# Reading a minibinder's interface with a bacterial phosphatase

The target is a low molecular weight protein-tyrosine-phosphatase from Bacillaceae: MKKVLFVSSGGICRAPIAEAVLNEICKNEGINVDVDSAATSDWHIGDFPHEDTVELLAKKKIALKEKESRKVEAEDLEDFDYILAMDAETLGELHRLAGMREAGMMARLLDFAEDLKEDDIPDPYITGEFDKAFDLITVGCEHFIRKMKKNRLLR

The starting design is a 90-residue minibinder: GMEEFFEELFRLAERHGVDGERVREILEKHSREFRRVRDGRELQREHQQLAKDMHRLLAEEGFAHDYELLEEVAHIIMRLYPELKERLAQ

Structure prediction before any mutation:
């Protein structure tokens, strides 16, 4: 069973949305994956998902595990097969954490959505635009799953 | 303390021409609410509400797309949070 880690700076908005969306897609398609989320910063460690993330996912009827945000650890990078950052800054932090370690595949989520103009998913904590973040995340997750199935990397 | 970050927010908003009286009203409201929170979940909700109130004010005053200002405001509010968590733990 493949393991996927979504990572964002704060860990309470974008990464939990991505975790919930990928779980929903995989449930609907009968794909077994182990999905988690984590943060690169300390700001919200121990906090639950943002209220607007919870409200958004409830309106979309997508299940969200209400759990405390945790800090990404170097061991996560060895344990997870895919480590998907919400933006370039977070990806850079993940590379610095990994150093010379053997790690899973690290990329930005939207690297899989080559046709989109956006490369990064803006932080809705700053922008207030939770629906936009959700839409970008959904497209990214759909492309990720499609590519992994095409390459026979998920079952 | 909390007053230091609120003064930072006020000065930043004032430099950009945001209505200082409206900023002060938001900060005074949240100062009172932060003194009344009882646990980490209440603190998180109140902290998020401060961020929402400031974002709404900036948007209503015409700064909805000034992402540099929005980011500066968000960062001050983020730096306030560890101070509030530390105070609550005492």
């Amino acid at each position: 069973m493949k393991k996927v880690l979504f990572v964002s700076s704060g860990g309470i908005c974008r990464a939990p949305i991505a975790e919930a969306v990928l779980n929903e897609i995989c449930k609907n398609e009968g794909i077994n994956v182990d999905v988690d989320s984590a943060a690169t910063s300390d700001w919200h460690i121990g906090d639950f998902p943002h209220e607007d993330t919870v409200e958004l996912l409830a309106k979309k009827k997508i299940a969200l595990k209400e759990k405390e945000s945790r800090k990404v650890e170097a061991e996560d990078l060895e344990d997870f097969d895919y480590i998907l950052a919400m933006d370039a800054e977070t990806l850079g932090e993940l590379h610095r954490l990994a150093g010379m370690r053997e790690a899973g595949m690290m990329a930005r989520l939207l690297d899989f959505a080559e046709d989109l103009k956006e490369d990064d998913i803006p932080d809705p904590y700053i922008t207030g635009e939770f629906d936009k973040a959700f839409d970008l995340i959904t497209v990214g997750c759909e492309h990720f799953i499609r590519k992994m199935k095409k390459n026979r990397l998920l079952r | 303390g909390m007053e230091e970050f609120f003064e930072e927010l006020f000065r930043l908003a004032e430099r950009h021409g945001v209505d200082g009286e409206r900023v002060r009203e938001i900060l005074e409201k949240h100062s009172r609410e932060f003194r009344r929170v009882r646990d980490g979940r209440e603190l998180q909700r109140e902290h998020q509400q401060l961020a929402k109130d400031m974002h709404r004010l900036l948007a209503e005053e015409g700064f909805a797309h000034d992402y540099e200002l929005l980011e500066e405001v968000a960062h001050i509010i983020m730096r306030l949070y560890p101070e509030l968590k530390e105070r609550l733990a005492q």

The target site includes a loop bearing Trp43, His44, Ile45, Asp47, Phe48 and His50, followed by an acidic helical patch of Glu51, Asp52 and Glu55. A separate stretch, Pro124 to Glu129, offers Tyr125, Ile126 and Thr127 for packing. The binder meets these surfaces with its third and fourth helices.

All structures and outcomes here are computed predictions, with no experimental measurement behind them. Each mutant is made from the incumbent, the best design so far, and compared with it.

## 1. K85Q

What happens when K85Q puts glutamine in the binder's fourth helix?

The mutant is inferior by the score. Binder Lys85 hydrogen bonds to the backbone of target Ile45, and the shorter, uncharged glutamine may suit this acidic loop less well. The mutant has no reliably predicted pose, so that explanation is tentative.

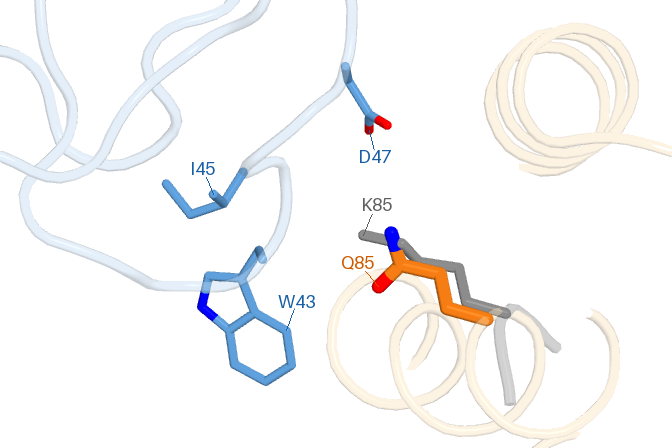
K85Q is shown with the old side chain in gray, the new one in orange, and target Trp43, Ile45 and Asp47 in blue. Only one of the repeated predictions is pictured each time, with dashes for its possible hydrogen bonds; the text counts only contacts that most of the models share.

## 2. K52Y and A74G

How does the binder fare with K52Y in helix 3 and A74G in helix 4?

By the score, this pair is inferior. Tyrosine cannot reproduce binder Lys52's salt bridge to target Asp52, and glycine lacks the methyl group that binder Ala74 rests against target Tyr125. Either loss could matter, but the mutant's placement is too uncertain to show new contacts.

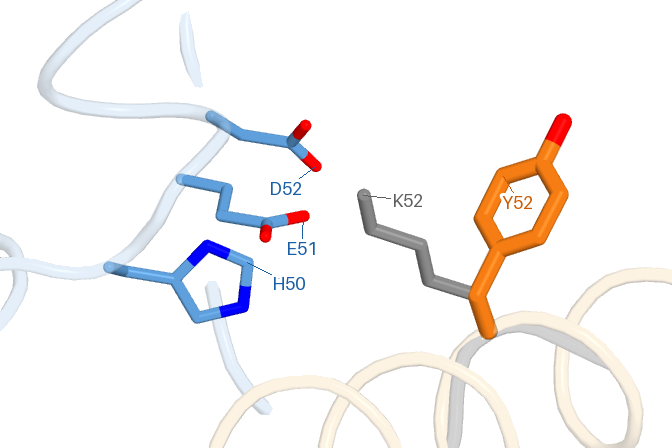
K52Y is shown near target His50, Glu51 and Asp52, with the mutant laid onto the earlier pose.

## 3. Q48D and M78P

What comes of combining Q48D in helix 3 with M78P in helix 4?

The result is far inferior by the score. Binder Gln48 lies against target His50 and hydrogen bonds to the Glu51 backbone, while binder Met78 contacts target Trp43 and Tyr125. Aspartate brings negative charge toward an acidic patch, and proline removes a helical backbone donor. With no dependable pose, neither can be singled out.

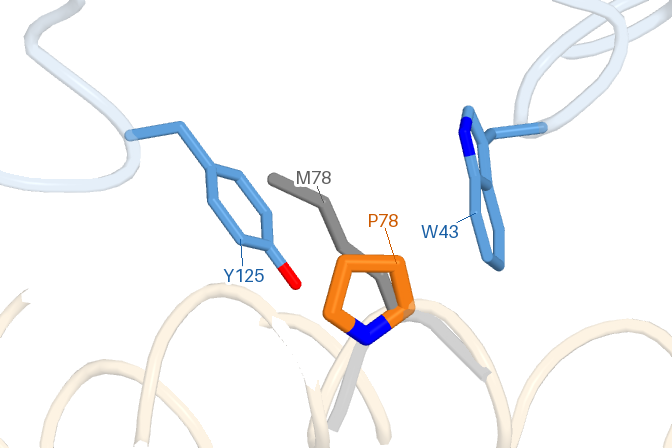
M78P appears beside target Trp43 and Tyr125, with the mutant overlaid on the earlier pose.

## 4. E71K and I77R

What do two basic substitutions in helix 4, E71K and I77R, do?

They leave the score about level, and the incumbent stays. Binder Lys71 touches target Ile126 as glutamate does. Binder Ile77 only grazes target Tyr125, whereas Arg77 packs against it and hydrogen bonds to its backbone. Binder Ala74 also reaches target Ile126, yet these added contacts bring no clear advantage.

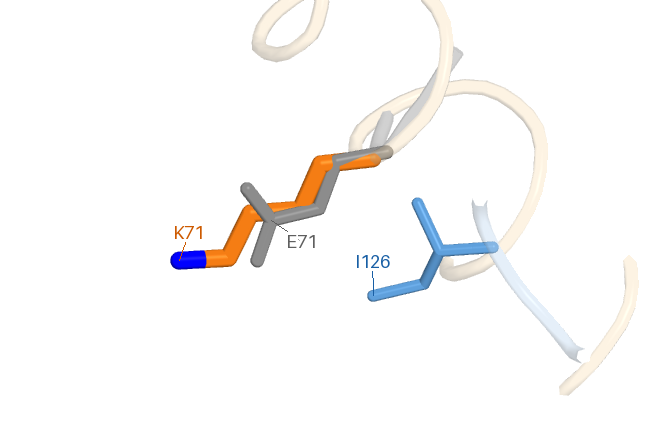
E71K is shown with target Ile126.

## 5. M78I and P82Q

How do M78I and P82Q, a turn apart in helix 4, compare with the incumbent?

This mutant is superior by the score, and both substitutions carry forward. Binder Ile78 preserves methionine's packing against target Trp43 and Tyr125. Binder Gln82 keeps proline's contact with Trp43 and adds a hydrogen bond to its backbone. Elsewhere, binder His47 gains a hydrogen bond to target Tyr125, and binder Lys85 a salt bridge to target Asp47.

Glutamine's amide offers bonding that proline cannot, which plausibly helps seat the helix against the loop, though the two substitutions are not tested separately.

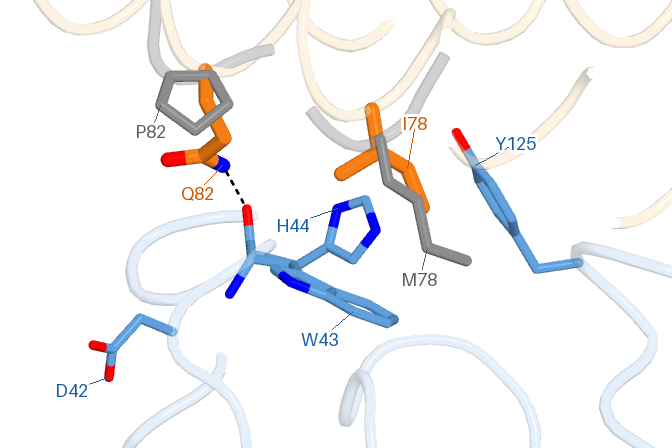
M78I and P82Q are shown among target Asp42, Trp43, His44 and Tyr125.

## 6. Q48D and A59R

Where does pairing Q48D with A59R in helix 3 lead?

It gives a design inferior by the score. Binder Asp48 still touches target His50 but loses glutamine's hydrogen bond to the Glu51 backbone. Binder Arg59 merely brushes target Thr127, where alanine has no lasting contact, and probably offers little compensation.

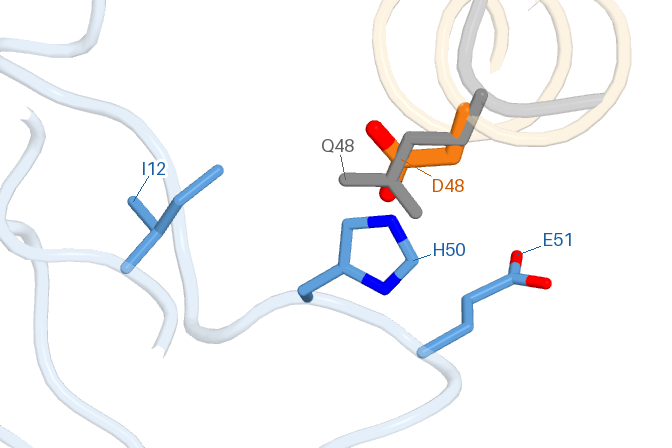
Q48D is drawn with target Ile12, His50 and Glu51.

## 7. Q48D and Q49R

What if Q48D comes with its neighbor Q49R?

The score again rates the mutant inferior. Binder Arg49 turns glutamine's glancing contact with target Glu51 into a salt bridge, and binder Gln44 gains packing against target Phe48. Binder Asp48, however, keeps only its contact with target His50. The bridge apparently does not offset a missing backbone bond and an extra acid near the acidic patch.

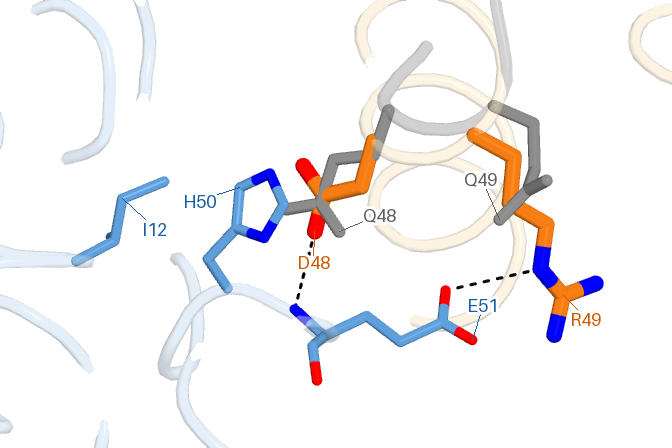
Q48D and Q49R appear with target Ile12, His50 and Glu51.

## 8. H55Q and I78P

What follows from H55Q in helix 3 together with I78P in helix 4?

This combination is far inferior by the score. In the incumbent, binder His55 hydrogen bonds to the backbone of target Thr127 and lies against Thr127 and Gly128, while binder Ile78 contacts target Trp43 and Tyr125. Disturbing both helices at once may be too much for this interface, but no trustworthy pose emerges to show how.

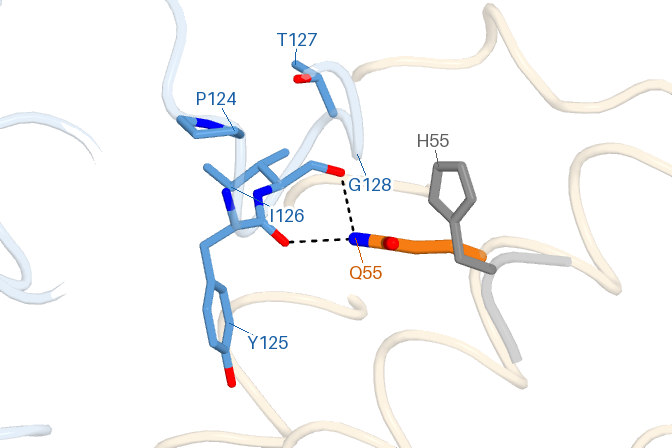
H55Q is shown beside the target stretch from Pro124 to Gly128.

## 9. Q48D and A51L

How does Q48D behave alongside A51L, one turn along helix 3?

The pair is superior by the score and joins the incumbent. Binder Ala51 has no stable target contact, but Leu51 reaches the ring of target Tyr125. Binder Asp48 now packs against target His50 and Glu51 and retains the Glu51 backbone bond.

The surroundings adjust too. Binder His47 gains packing against target Tyr125, while binder Lys52 packs against target Asp52 and bridges to Glu55. Binder His55 gives up target Thr127, and binder Ile78 leaves Tyr125. Since the earlier Q48D mutants are all inferior, leucine's hydrophobic contact is the likelier source of the gain, although no mutant isolates it.

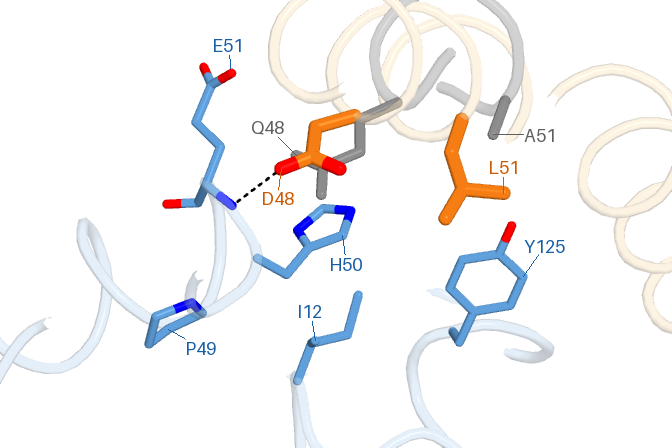
Q48D and A51L are shown with target Ile12, Pro49, His50, Glu51 and Tyr125.

## 10. R41A and Y81F

What is the effect of R41A in helix 3 with Y81F in helix 4?

By the score, the mutant is inferior by a wide margin. Binder Ala41 loses arginine's contact with target Phe48. Binder Phe81 still lies against target His44 and Asp47 but lacks the hydroxyl for tyrosine's hydrogen bond to Asp47. Both changes plausibly loosen the hold on the loop, in unknown proportions.

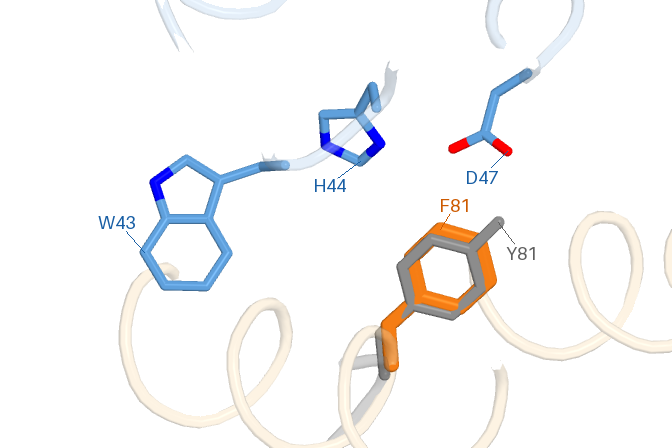
Y81F is drawn beside target Trp43, His44 and Asp47.

## 11. L51P and Y67L

How does the design respond to L51P in helix 3 and Y67L in helix 4?

It becomes far inferior by the score. Binder Pro51 still touches target Tyr125, but binder Leu67 only skims target Ile126 and Thr127, where tyrosine rests on Thr127. Binder Lys52 loses its bridge to target Glu55, and binder Ile78 trades target His44 for Tyr125. Proline may distort helix 3, and the loss of aromatic packing may also contribute.

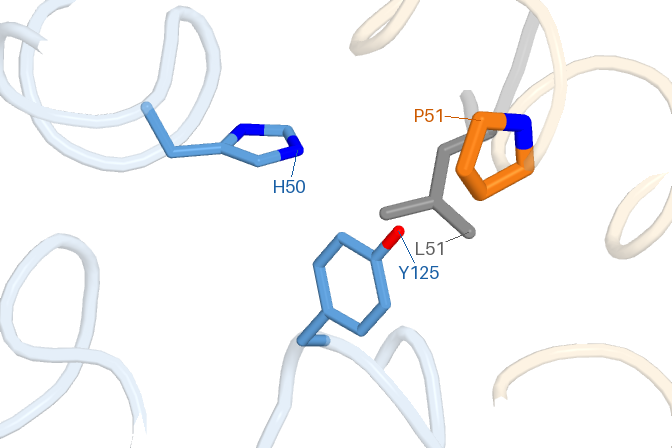
L51P appears with target His50 and Tyr125.

## 12. I78P

What does I78P do alone?

The score is essentially unchanged, so isoleucine stays. Binder Pro78 keeps target Trp43 and exchanges His44 for Tyr125. Binder Arg79 picks up Trp43, while binder Tyr67 loses target Thr127. Proline's nonpolar ring seems adequate here, so the earlier results with Pro78 may reflect the accompanying substitutions or the different incumbents.

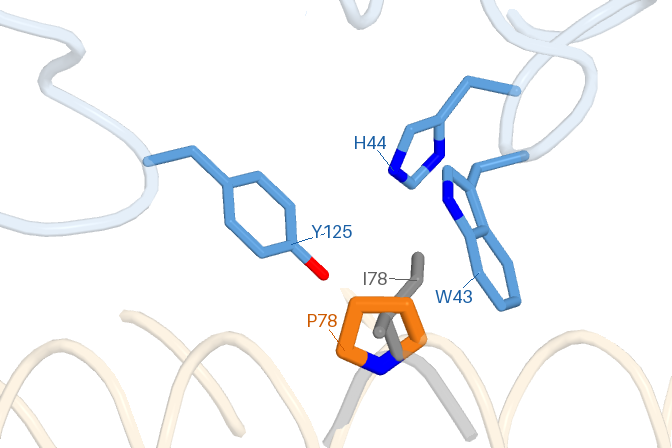
I78P is shown with target Trp43, His44 and Tyr125.

## 13. Q44D and Y67I

What happens with Q44D in helix 3 and Y67I in helix 4?

The mutant proves inferior by the score, and its modelled pose is different. In the incumbent, binder Gln44 contacts target Asp47 and Phe48 and hydrogen bonds to the Phe48 backbone, while binder Tyr67 meets target Thr127. Binder Asp44 instead forms a salt bridge with target Arg96, and binder Ile67 lies against target Met105, Asp111 and Phe112. The move suggests that one or both original residues help specify the site.

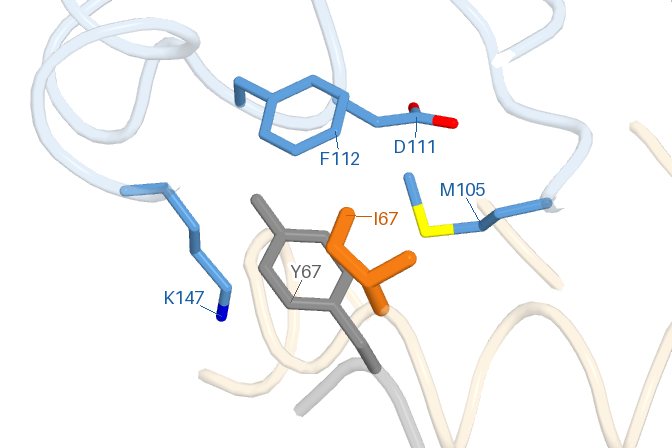
Y67I is shown near target Met105, Asp111, Phe112 and Lys147, with the old binder laid onto the new pose.

## 14. K52R

Does K52R, exchanging one basic residue for another, make a difference?

Yes, it is superior by the score and becomes the incumbent. Binder Lys52 forms salt bridges with target Asp52 and Glu55, and Arg52 keeps both while also engaging Glu51. Its longer reach and broad guanidinium group probably suit this cluster of carboxylates better than lysine's compact amino group.

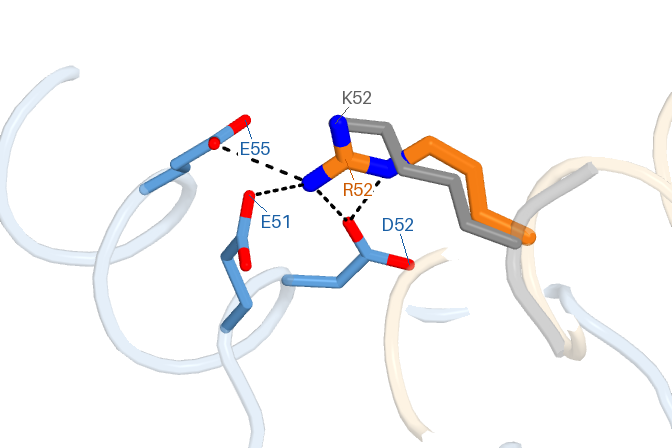
K52R is drawn with target Glu51, Asp52 and Glu55.

## 15. Q49R

How does Q49R fare by itself?

It roughly ties with the incumbent by the score and is not kept. Binder Arg49 packs against target Glu51 and forms a salt bridge, where glutamine hardly makes contact. Binder Arg52 already engages that acid, so another partner may add little.

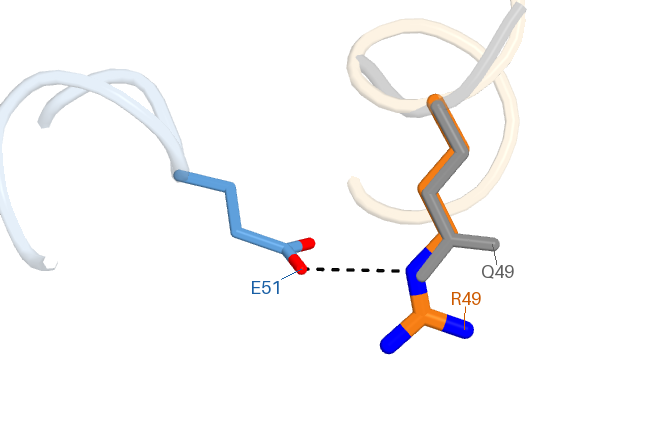
Q49R appears beside target Glu51.

## 16. I78P

What does I78P do now that the binder carries Arg52?

The mutant is comparable by the score, and Ile78 remains. Proline again contacts target Trp43 and Tyr125 in place of Trp43 and His44. Binder Arg79 gains Trp43, while binder Tyr67 loses target Thr127 and binder Gln82 loses its bond to the Trp43 backbone. These shifts appear to balance.

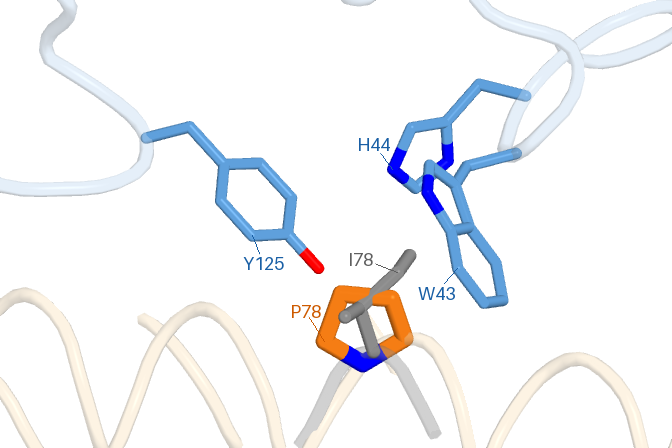
I78P is drawn among target Trp43, His44 and Tyr125.

## 17. H55Q and A59R

What results from H55Q and A59R together in helix 3?

The score hardly moves, and neither is adopted. Binder His55 hydrogen bonds to the backbone of target Tyr125 and Ile126, whereas Gln55 bonds to that of Pro124 and Tyr125. Both touch target Gly128, suggesting that either polar side chain can serve in this incumbent. Binder position 59 makes no persistent contact either way, and binder Tyr67 gains target Ile126.

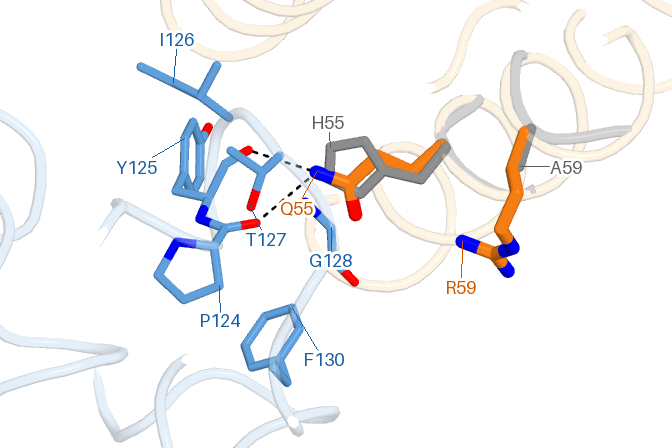
H55Q and A59R are shown with target Pro124 through Gly128 and Phe130.

## 18. E46V and Q49R

How do E46V and Q49R in helix 3 affect the design?

They leave it on a par by the score, so the incumbent stands. Binder position 46 has no consistent target contact as glutamate or valine. Binder Arg49 again replaces a faint contact with a bridge to target Glu51, and binder Arg41 gains one to target Glu66. The cost of removing water from these charges may cancel their benefit.

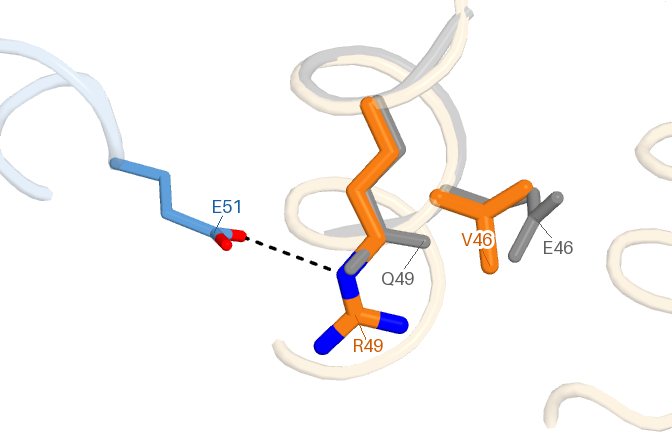
The Q49R and E46V mutant is shown near target Glu51.

## The resulting design and what the target favors

The best design carries Q48D, A51L, K52R, M78I and P82Q: GMEEFFEELFRLAERHGVDGERVREILEKHSREFRRVRDGRELQREHDQLLRDMHRLLAEEGFAHDYELLEEVAHIIIRLYQELKERLAQ

It is far superior to the start by the score, and its interface is predicted with confidence.

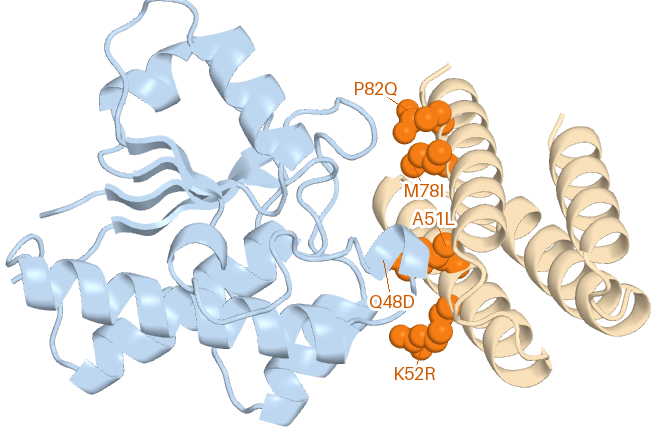
The whole complex shows the target in pale blue and the binder in pale orange, with side chains that differ from the start as orange spheres.

On binder helix 3, the predictions favor arginine at 52 to span the target's acidic patch, the only gain traced to a single substitution. They also favor a hydrophobic side chain such as leucine at 51 against target Tyr125, supported by binder His47. Position 55 suits a polar residue that bonds to the target backbone. Binder Asp48 is accepted alongside Leu51, but it sits near the like charge of target Glu51 and has no demonstrated benefit alone.

Along the target loop, the favored binder has nonpolar packing at 78, Arg41 against target Phe48, and hydrogen bonding or charge pairing from Gln44, Tyr81, Gln82 and Lys85. Binder Tyr67, Leu70, Glu71 and Ala74 cover target Tyr125 to Thr127.

The predictions discourage K85Q and, on the evidence of paired substitutions, removing the charge at 52, trimming positions 41, 44, 67, 74 or 81, or placing proline at 51. Proline at 78 is tolerated in the later incumbents without improving them. Extra arginines at 49, 59 or 77 show no advantage, even where they add a modelled contact.